The target was epoxyqueuosine reductase QueH from Acinetobacter baylyi.

Target sequence: MSKPRIKLKLPDNADKLLLHSCCAPCSGEVMETLLYSGIDYSIFFYNPNIHPVKEYLIRKEENIRFAEKHNIPFIDCDYDTDNWFERAKGMENEPEKGIRCTMCFDMRFERAALYAYENGFKVFSSSLGISRWKNMEQINDCGIRAASHYPDIHYWDYNWRKNGGATRMLEISKREEFYQQEYCGCVYSLRDTNRWRMSQGRDRIQLGVKFYSASDPD

Starting minibinder: MKNYTKKQREQAEEAYELIKKDVRPNGIPTSNVKTPDDALELLAGPDDPEDNEEFAETFLKRLKEEAK

Co-folded model of the target and the binder:
Amino acid sequence: MSKPRIKLKLPDNADKLLLHSCCAPCSGEVMETLLYSGIDYSIFFYNPNIHPVKEYLIRKEENIRFAEKHNIPFIDCDYDTDNWFERAKGMENEPEKGIRCTMCFDMRFERAALYAYENGFKVFSSSLGISRWKNMEQINDCGIRAASHYPDIHYWDYNWRKNGGATRMLEISKREEFYQQEYCGCVYSLRDTNRWRMSQGRDRIQLGVKFYSASDPD
Amino acid sequence: MKNYTKKQREQAEEAYELIKKDVRPNGIPTSNVKTPDDALELLAGPDDPEDNEEFAETFLKRLKEEAK
Repeated sequence: MSKPRIKLKLPDNADKLLLHSCCAPCSGEVMETLLYSGIDYSIFFYNPNIHPVKEYLIRKEENIRFAEKHNIPFIDCDYDTDNWFERAKGMENEPEKGIRCTMCFDMRFERAALYAYENGFKVFSSSLGISRWKNMEQINDCGIRAASHYPDIHYWDYNWRKNGGATRMLEISKREEFYQQEYCGCVYSLRDTNRWRMSQGRDRIQLGVKFYSASDPD
Repeated sequence: MKNYTKKQREQAEEAYELIKKDVRPNGIPTSNVKTPDDALELLAGPDDPEDNEEFAETFLKRLKEEAK
């Protein structure tokens, strides 16, 4: 049995939170813990790193349905992949959790910090750090750096895995039957994952098969 | 330097063998688990011992359920 939740408070006595979200399985526990805590928040969905567009739409639609279930405002940002690829030039062969991933987090958190500054949010955070498959220090460093560009903007680096959070994430994802991603999101992560799978005699990832009929990925 | 217990190593090896066979439990991501050491780090590496143990037991249970 997972541990019971504890009630959280926003830093700086802020009255609302801007929560960057990428994948529903990661965000489900964070969103429920925020609700349990009585924290007012909005979902900020900016993820130009998710390729191809079919995968992007699946992940976005999953976030929307869970936000709607809980009456949480959903901020649907641009899918400006051209800008993402421009910033990724020269990083195509960097390993997972390396400088390409730093750039990817920077790009997304820079946009979240700007939105927070322009729209009256004093605090923002991200569900990305709940993932045991990512580097929480790397993510938090990017969030703190993005916040530092604006007066009175705070990146909340709370460890969402604590007090049973990582385990509740698994339980919620099962309960809600969330779409389960098989790679981080970018085409280079997909490429590397497929290379590994094929080296083990396995098929390439069948994008979206659970949610769509058998169609070509792209 | 992390010093993993025998139980942690056994859990990680069991999880890795299921992931390697393309067992994909509903609601549990398996990306980036490419070696036995990746599985060990996933299950026992990042958090306090109690949180790691709770996660490892739940994750492995879910893998075993999906493999049936």

All structures and binding outcomes here are in silico predictions, not measurements.

## Round 1: positions 25 and 62

P25->V + R62->Q was predicted to strengthen binding and became the baseline. In the binder's third helix, R62 had sat close to another positive charge, target K174. Glutamine still lay against that lysine and hydrogen-bonded to the backbone of target L170, presumably with less repulsion. In the binder's long loop, V25 grazed target L170 and Q180, where proline had made no lasting contact, and neighbouring N26 gained a hydrogen bond to the backbone of target F178. Either mutation could have supplied the gain.

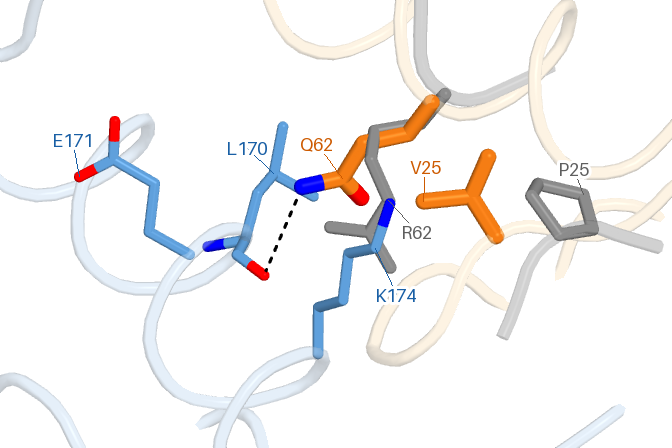
R62->Q and P25->V are shown with target L170, E171 and K174, with old side chains in gray, new ones in orange and target residues in blue. Only one of the repeated predictions is pictured each time, with dashes for its possible hydrogen bonds; the description keeps to bonds found in a majority of the models.

## Round 2: positions 31, 34 and 52

S31->I + K34->M + N52->Q underperformed the baseline in silico and was dropped. Isoleucine exchanged the loop serine's hydrogen bonds to target R197 and the E182 backbone for packing against target E96, D192, T193 and W196. Methionine rested on target W196 as lysine had, while glutamine in helix 3 lost the asparagine's hydrogen bond to target R132. The new packing may not have repaid the lost polar contacts.

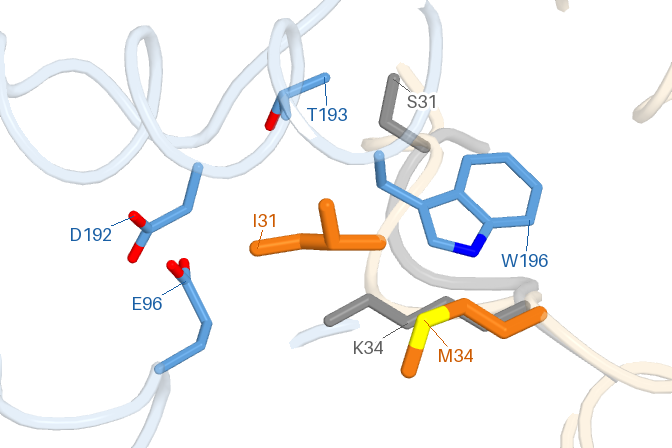
S31->I and K34->M appear beside target E96, D192, T193 and W196, with the old binder overlaid on the new pose.

## Round 3: positions 31, 42 and 55

Predicted affinity decreased sharply with S31->Q + L42->I + F55->E, so the baseline stood. Binder F55, in helix 3, had nestled against target R132, A166 and L170. Glutamate formed salt bridges with target R132 and R161 but lost L170, probably a poor trade on a partly hydrophobic patch. The other mutations may have shared the cost: I42 lacked the leucine's backbone hydrogen bond to target R132, and Q31 abandoned the serine's partners for target E96 and T193.

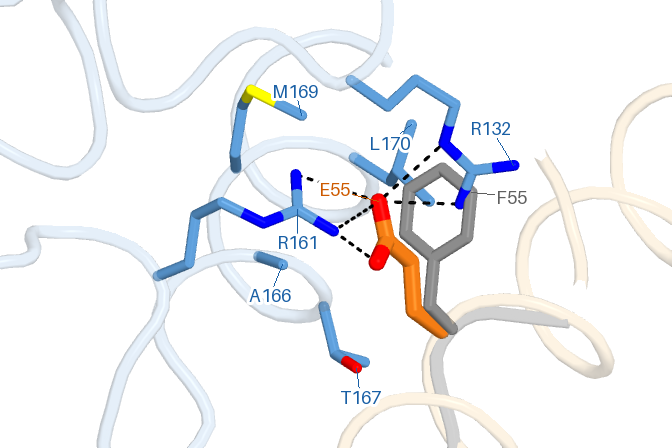
F55->E is shown among target R132, R161, A166, T167 and L170.

## Round 4: positions 31, 32 and 33

S31->A + N32->E + V33->I improved predicted binding, and all three were carried forward. Binder N32 had simply leaned on target W133. The longer glutamate hydrogen-bonded to target W133, S189, T193 and the C184 backbone, and also lay against Y183. Such a cluster of hydrogen-bond donors should suit a carboxylate, although this round did not isolate its effect. A31 traded the serine's hydrogen bonds for contact with target I205, and I33 stayed on target W133.

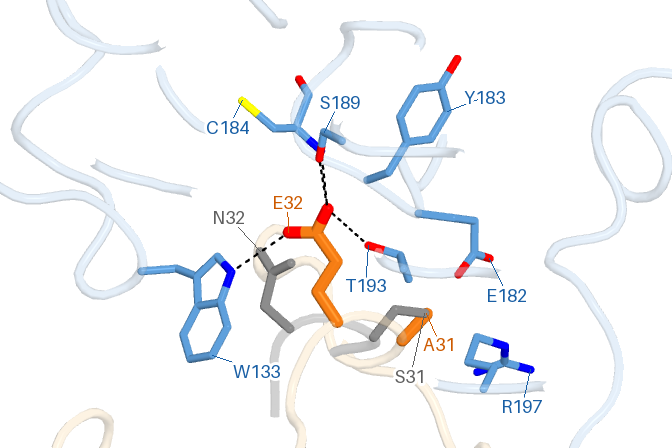
N32->E and S31->A are drawn with target W133, Y183, C184, S189, T193 and R197.

## Round 5: positions 32, 42 and 50

With E32->H + L42->Y + E50->S, predicted binding was essentially unchanged, and the baseline was retained. Histidine kept only the packing against target W133. Tyrosine in helix 2 preserved the leucine's contacts with target R132, and serine in helix 3 replaced a salt bridge to target K3 with a hydrogen bond. The contacts do not explain why losing the E32 network cost so little here.

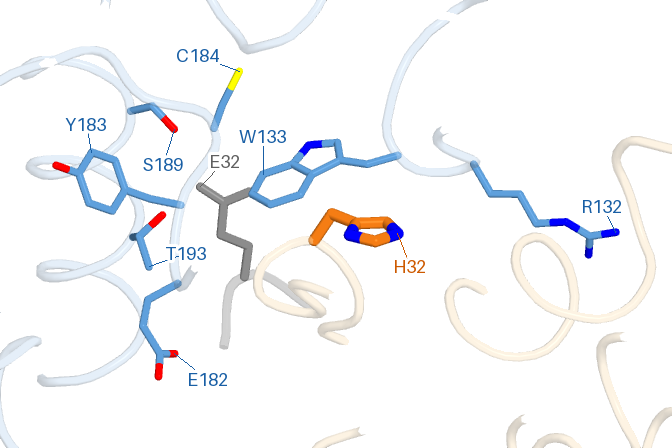
E32->H is shown with target W133, Y183, C184, S189 and T193.

## Round 6: position 46

P46->G was predicted to be slightly advantageous and entered the baseline. This loop position was peripheral: proline had brushed target R161, and glycine brushed target R132. Binder D47 actually lost its salt bridges to both arginines. A more flexible backbone may have eased the loop, but the contacts themselves offer no reason for the gain.

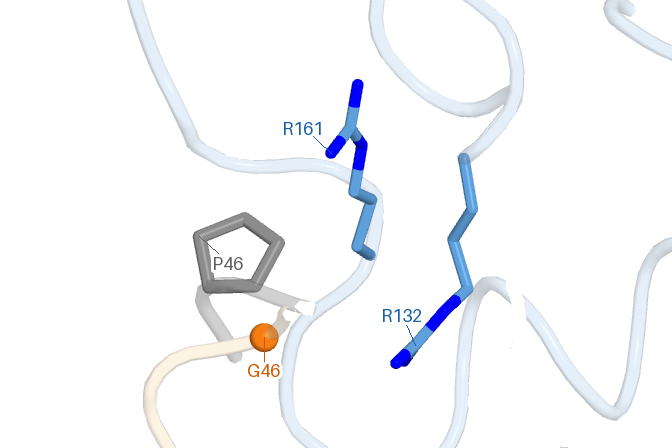
P46->G is shown near target R132 and R161.

## Round 7: position 19

I19->L was predicted to weaken binding and was not kept. Both residues, in helix 1, hydrogen-bonded to target R202 through their backbone. Elsewhere, binder E32 lost its packing against target T193, and binder R24 moved from one like charge, target R197, toward another, K210. The effect was probably indirect, with no clear cause in the contacts.

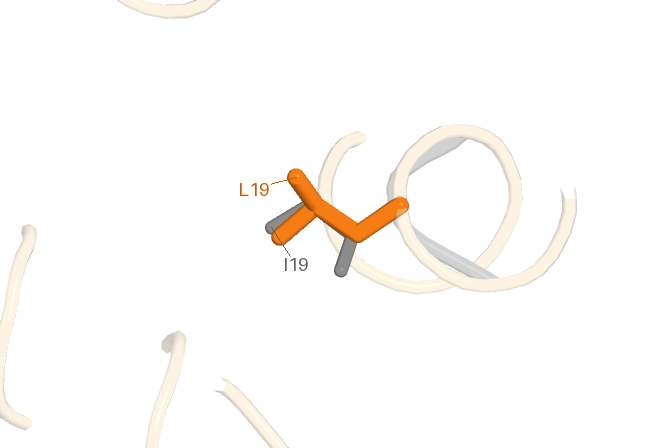
I19->L is shown with no target residue close enough to draw.

## Round 8: positions 20, 27 and 32

K20->R + G27->N + E32->Q reduced predicted binding, leaving the baseline in place. R20 in helix 1 only skimmed the target, much as lysine had. N27 added packing against target P25, W133 and Q181, with a hydrogen bond to the last. Q32 turned to target E96 and gave up the hydrogen bonds to target W133, S189 and C184. An amide may suit those donors less well than a carboxylate, though losing the loop glycine could also have mattered.

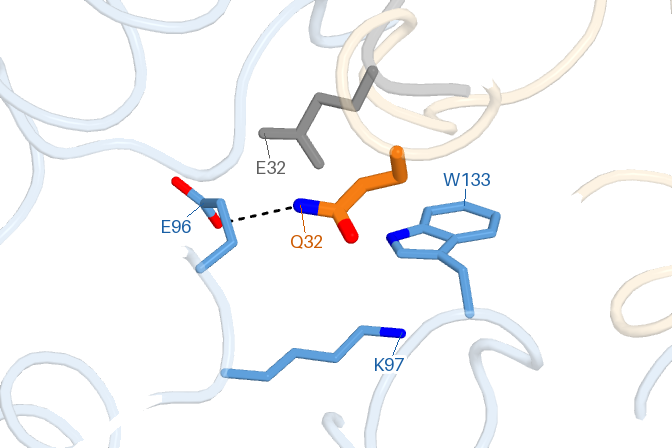
E32->Q appears with target E96, K97 and W133, with the old binder superimposed on the new pose.

## Round 9: positions 31, 32 and 50

A31->Y + E32->Q + E50->S underperformed in silico and was set aside. Glutamine again bonded to target E96. Tyrosine left the alanine's contacts with target I205 and R197 and took over some former partners of binder E32, namely target W133, Y183 and C184. S50 again lacked the salt bridge to target K3. The tyrosine's new contacts apparently did not cover the combined losses.

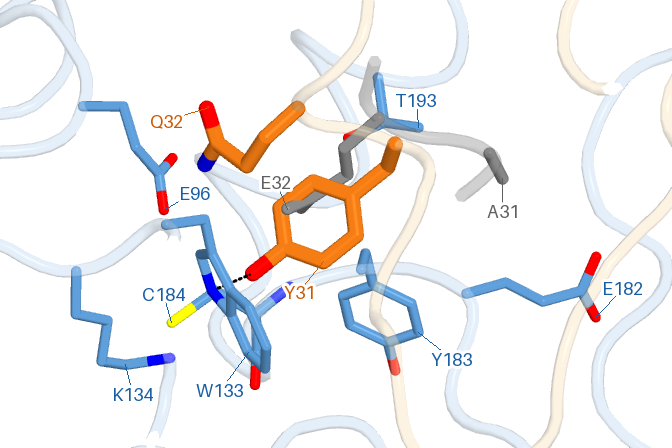
A31->Y and E32->Q are drawn with target E96, W133, E182, Y183 and C184.

## Round 10: positions 22 and 34

Predicted affinity decreased with D22->E + K34->I, and neither loop mutation was kept. E22 preserved the salt bridges to target R197 and R202, while I34 added target R197 and Q200 to the lysine's contact with W196. Nothing local explains the decline. Small rearrangements may have contributed, since binder R24 lost its packing against target E182, and binder L42 came off target W133.

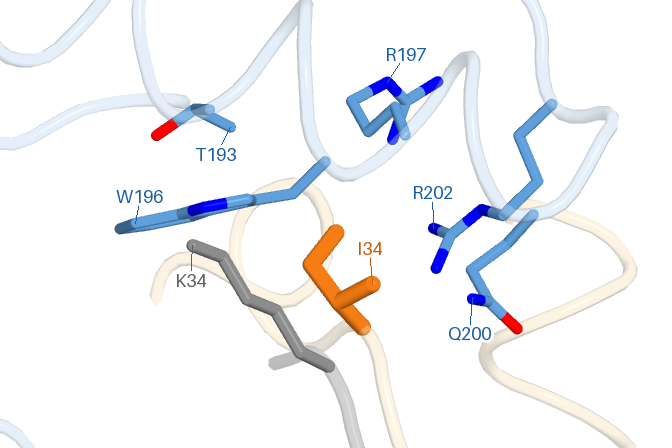
K34->I is shown with target W196, R197, Q200 and R202.

## Round 11: position 32

E32->P was predicted to be damaging, so glutamate stayed. Proline still touched target W133 but made none of the glutamate's hydrogen bonds and no longer reached target Y183 or T193. This single mutation supports a role for that polar network. Histidine had been tolerated alongside other mutations in round 5, however, so proline's constraint on the backbone may have been part of the penalty.

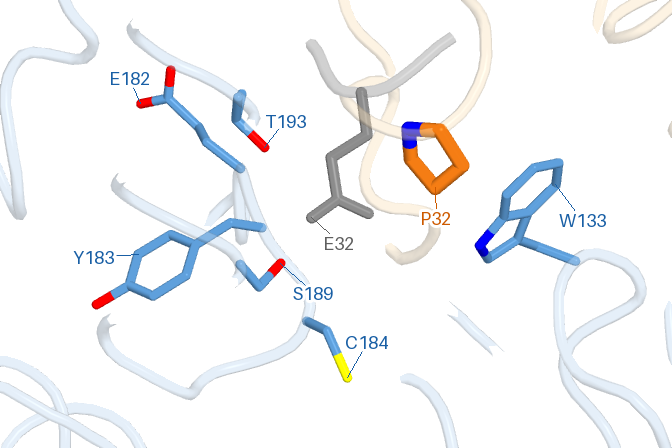
E32->P is drawn among target W133, Y183, C184, S189 and T193.

## Round 12: position 44

A44->W was predicted to be tolerated, performing about as well as the baseline without replacing it. Like alanine, tryptophan made only glancing contact with target R132. This helix 2 position seemed to offer a large ring little target surface to cover.

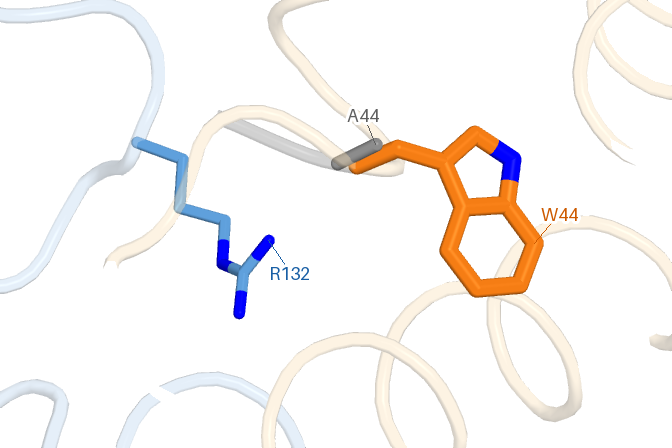
A44->W is shown beside target R132.

## Round 13: positions 42, 52 and 55

L42->D + N52->D + F55->V was predicted to weaken binding greatly and was discarded. D52 turned a hydrogen bond with target R132 into a salt bridge, while D42 kept its backbone bond to that arginine but no longer packed against it. Valine, though hydrophobic, did not reach target L170 and lost the backbone hydrogen bond to target T167. As in round 3, added charge seemed a poor substitute for nonpolar bulk around target R132.

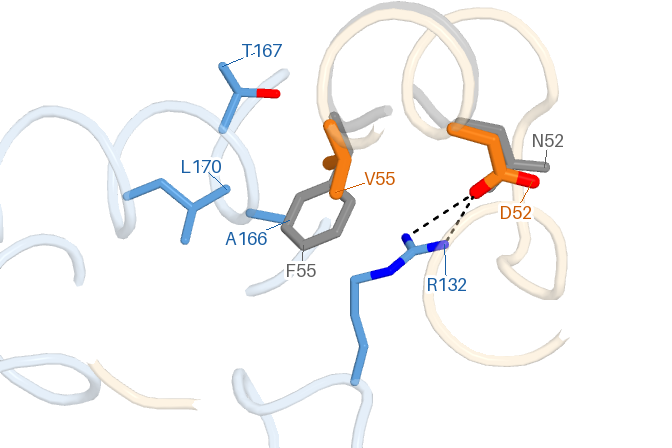
F55->V and N52->D appear with target R132, A166, T167 and L170.

## Round 14: positions 25, 55 and 62

Predicted binding was severely reduced by V25->N + F55->S + Q62->W, and the baseline held. Serine hydrogen-bonded to target T167 but lost the phenylalanine's packing against target R132, A166 and L170. W62 spread over target L170, E171 and K174 without the glutamine's hydrogen bond, and N25 touched target Q180 without the valine's backbone bond. The binder also shifted on the target, and its R24 lost a salt bridge to target E182. Removing the F55 ring is a plausible cause, though not an isolated one.

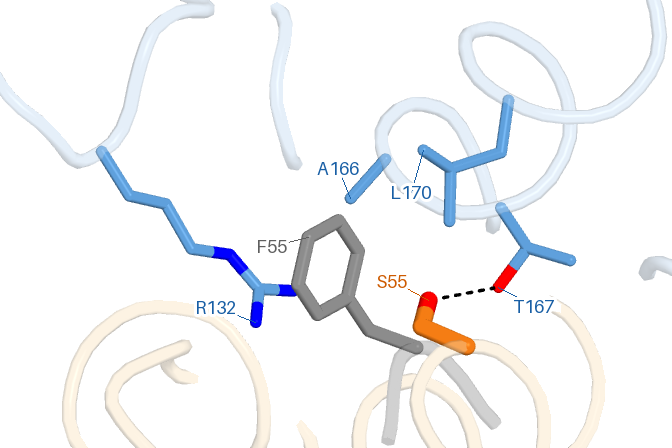
F55->S is shown with target R132, A166, T167 and L170.

## The final design

The best design came from round 6 and far outperformed the start in silico, with a confidently modelled interface. It carried P25->V + S31->A + N32->E + V33->I + P46->G + R62->Q.

Final sequence: MKNYTKKQREQAEEAYELIKKDVRVNGIPTAEIKTPDDALELLAGGDDPEDNEEFAETFLKQLKEEAK

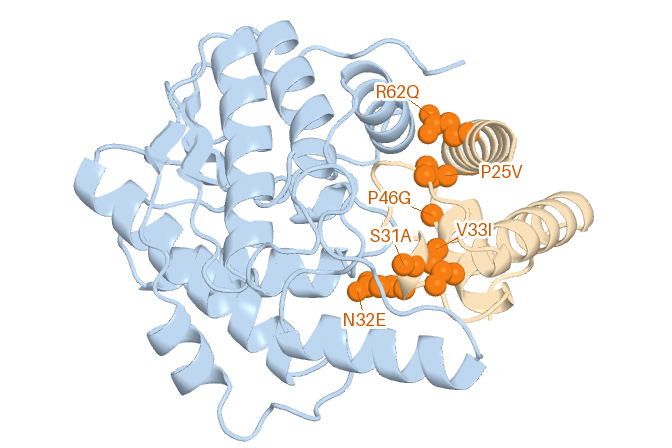
The final complex is shown with the target in pale blue, the binder in pale orange and side chains that differ from the start as orange spheres.

## What the target wants

The predictions favored nonpolar bulk against target R132, W133, A166 and L170, supplied by binder F55, L42 and F59. Every design that replaced F55, whether with glutamate, valine or serine, fared far worse, although each carried other mutations. Position 42 appeared to accept tyrosine as well as leucine.

In the long loop, the predictions favored glutamate at 32, bonding to target W133, S189 and C184 and flanked by a small A31 and a hydrophobic I33. Proline at 32 was disfavored, as were combinations containing glutamine there or a larger residue at 31, whereas one containing histidine at 32 was tolerated.

Around these sites, the favored design placed binder D22 against target R197 and R202, acidic residues at 48, 50 and 51 near target K3, and neutral Q62 beside target K174. Isoleucine was preferred to leucine at binder position 19, and glycine slightly to proline at 46. Above all, the predictions argued against giving up hydrophobic packing for extra salt bridges around target R132.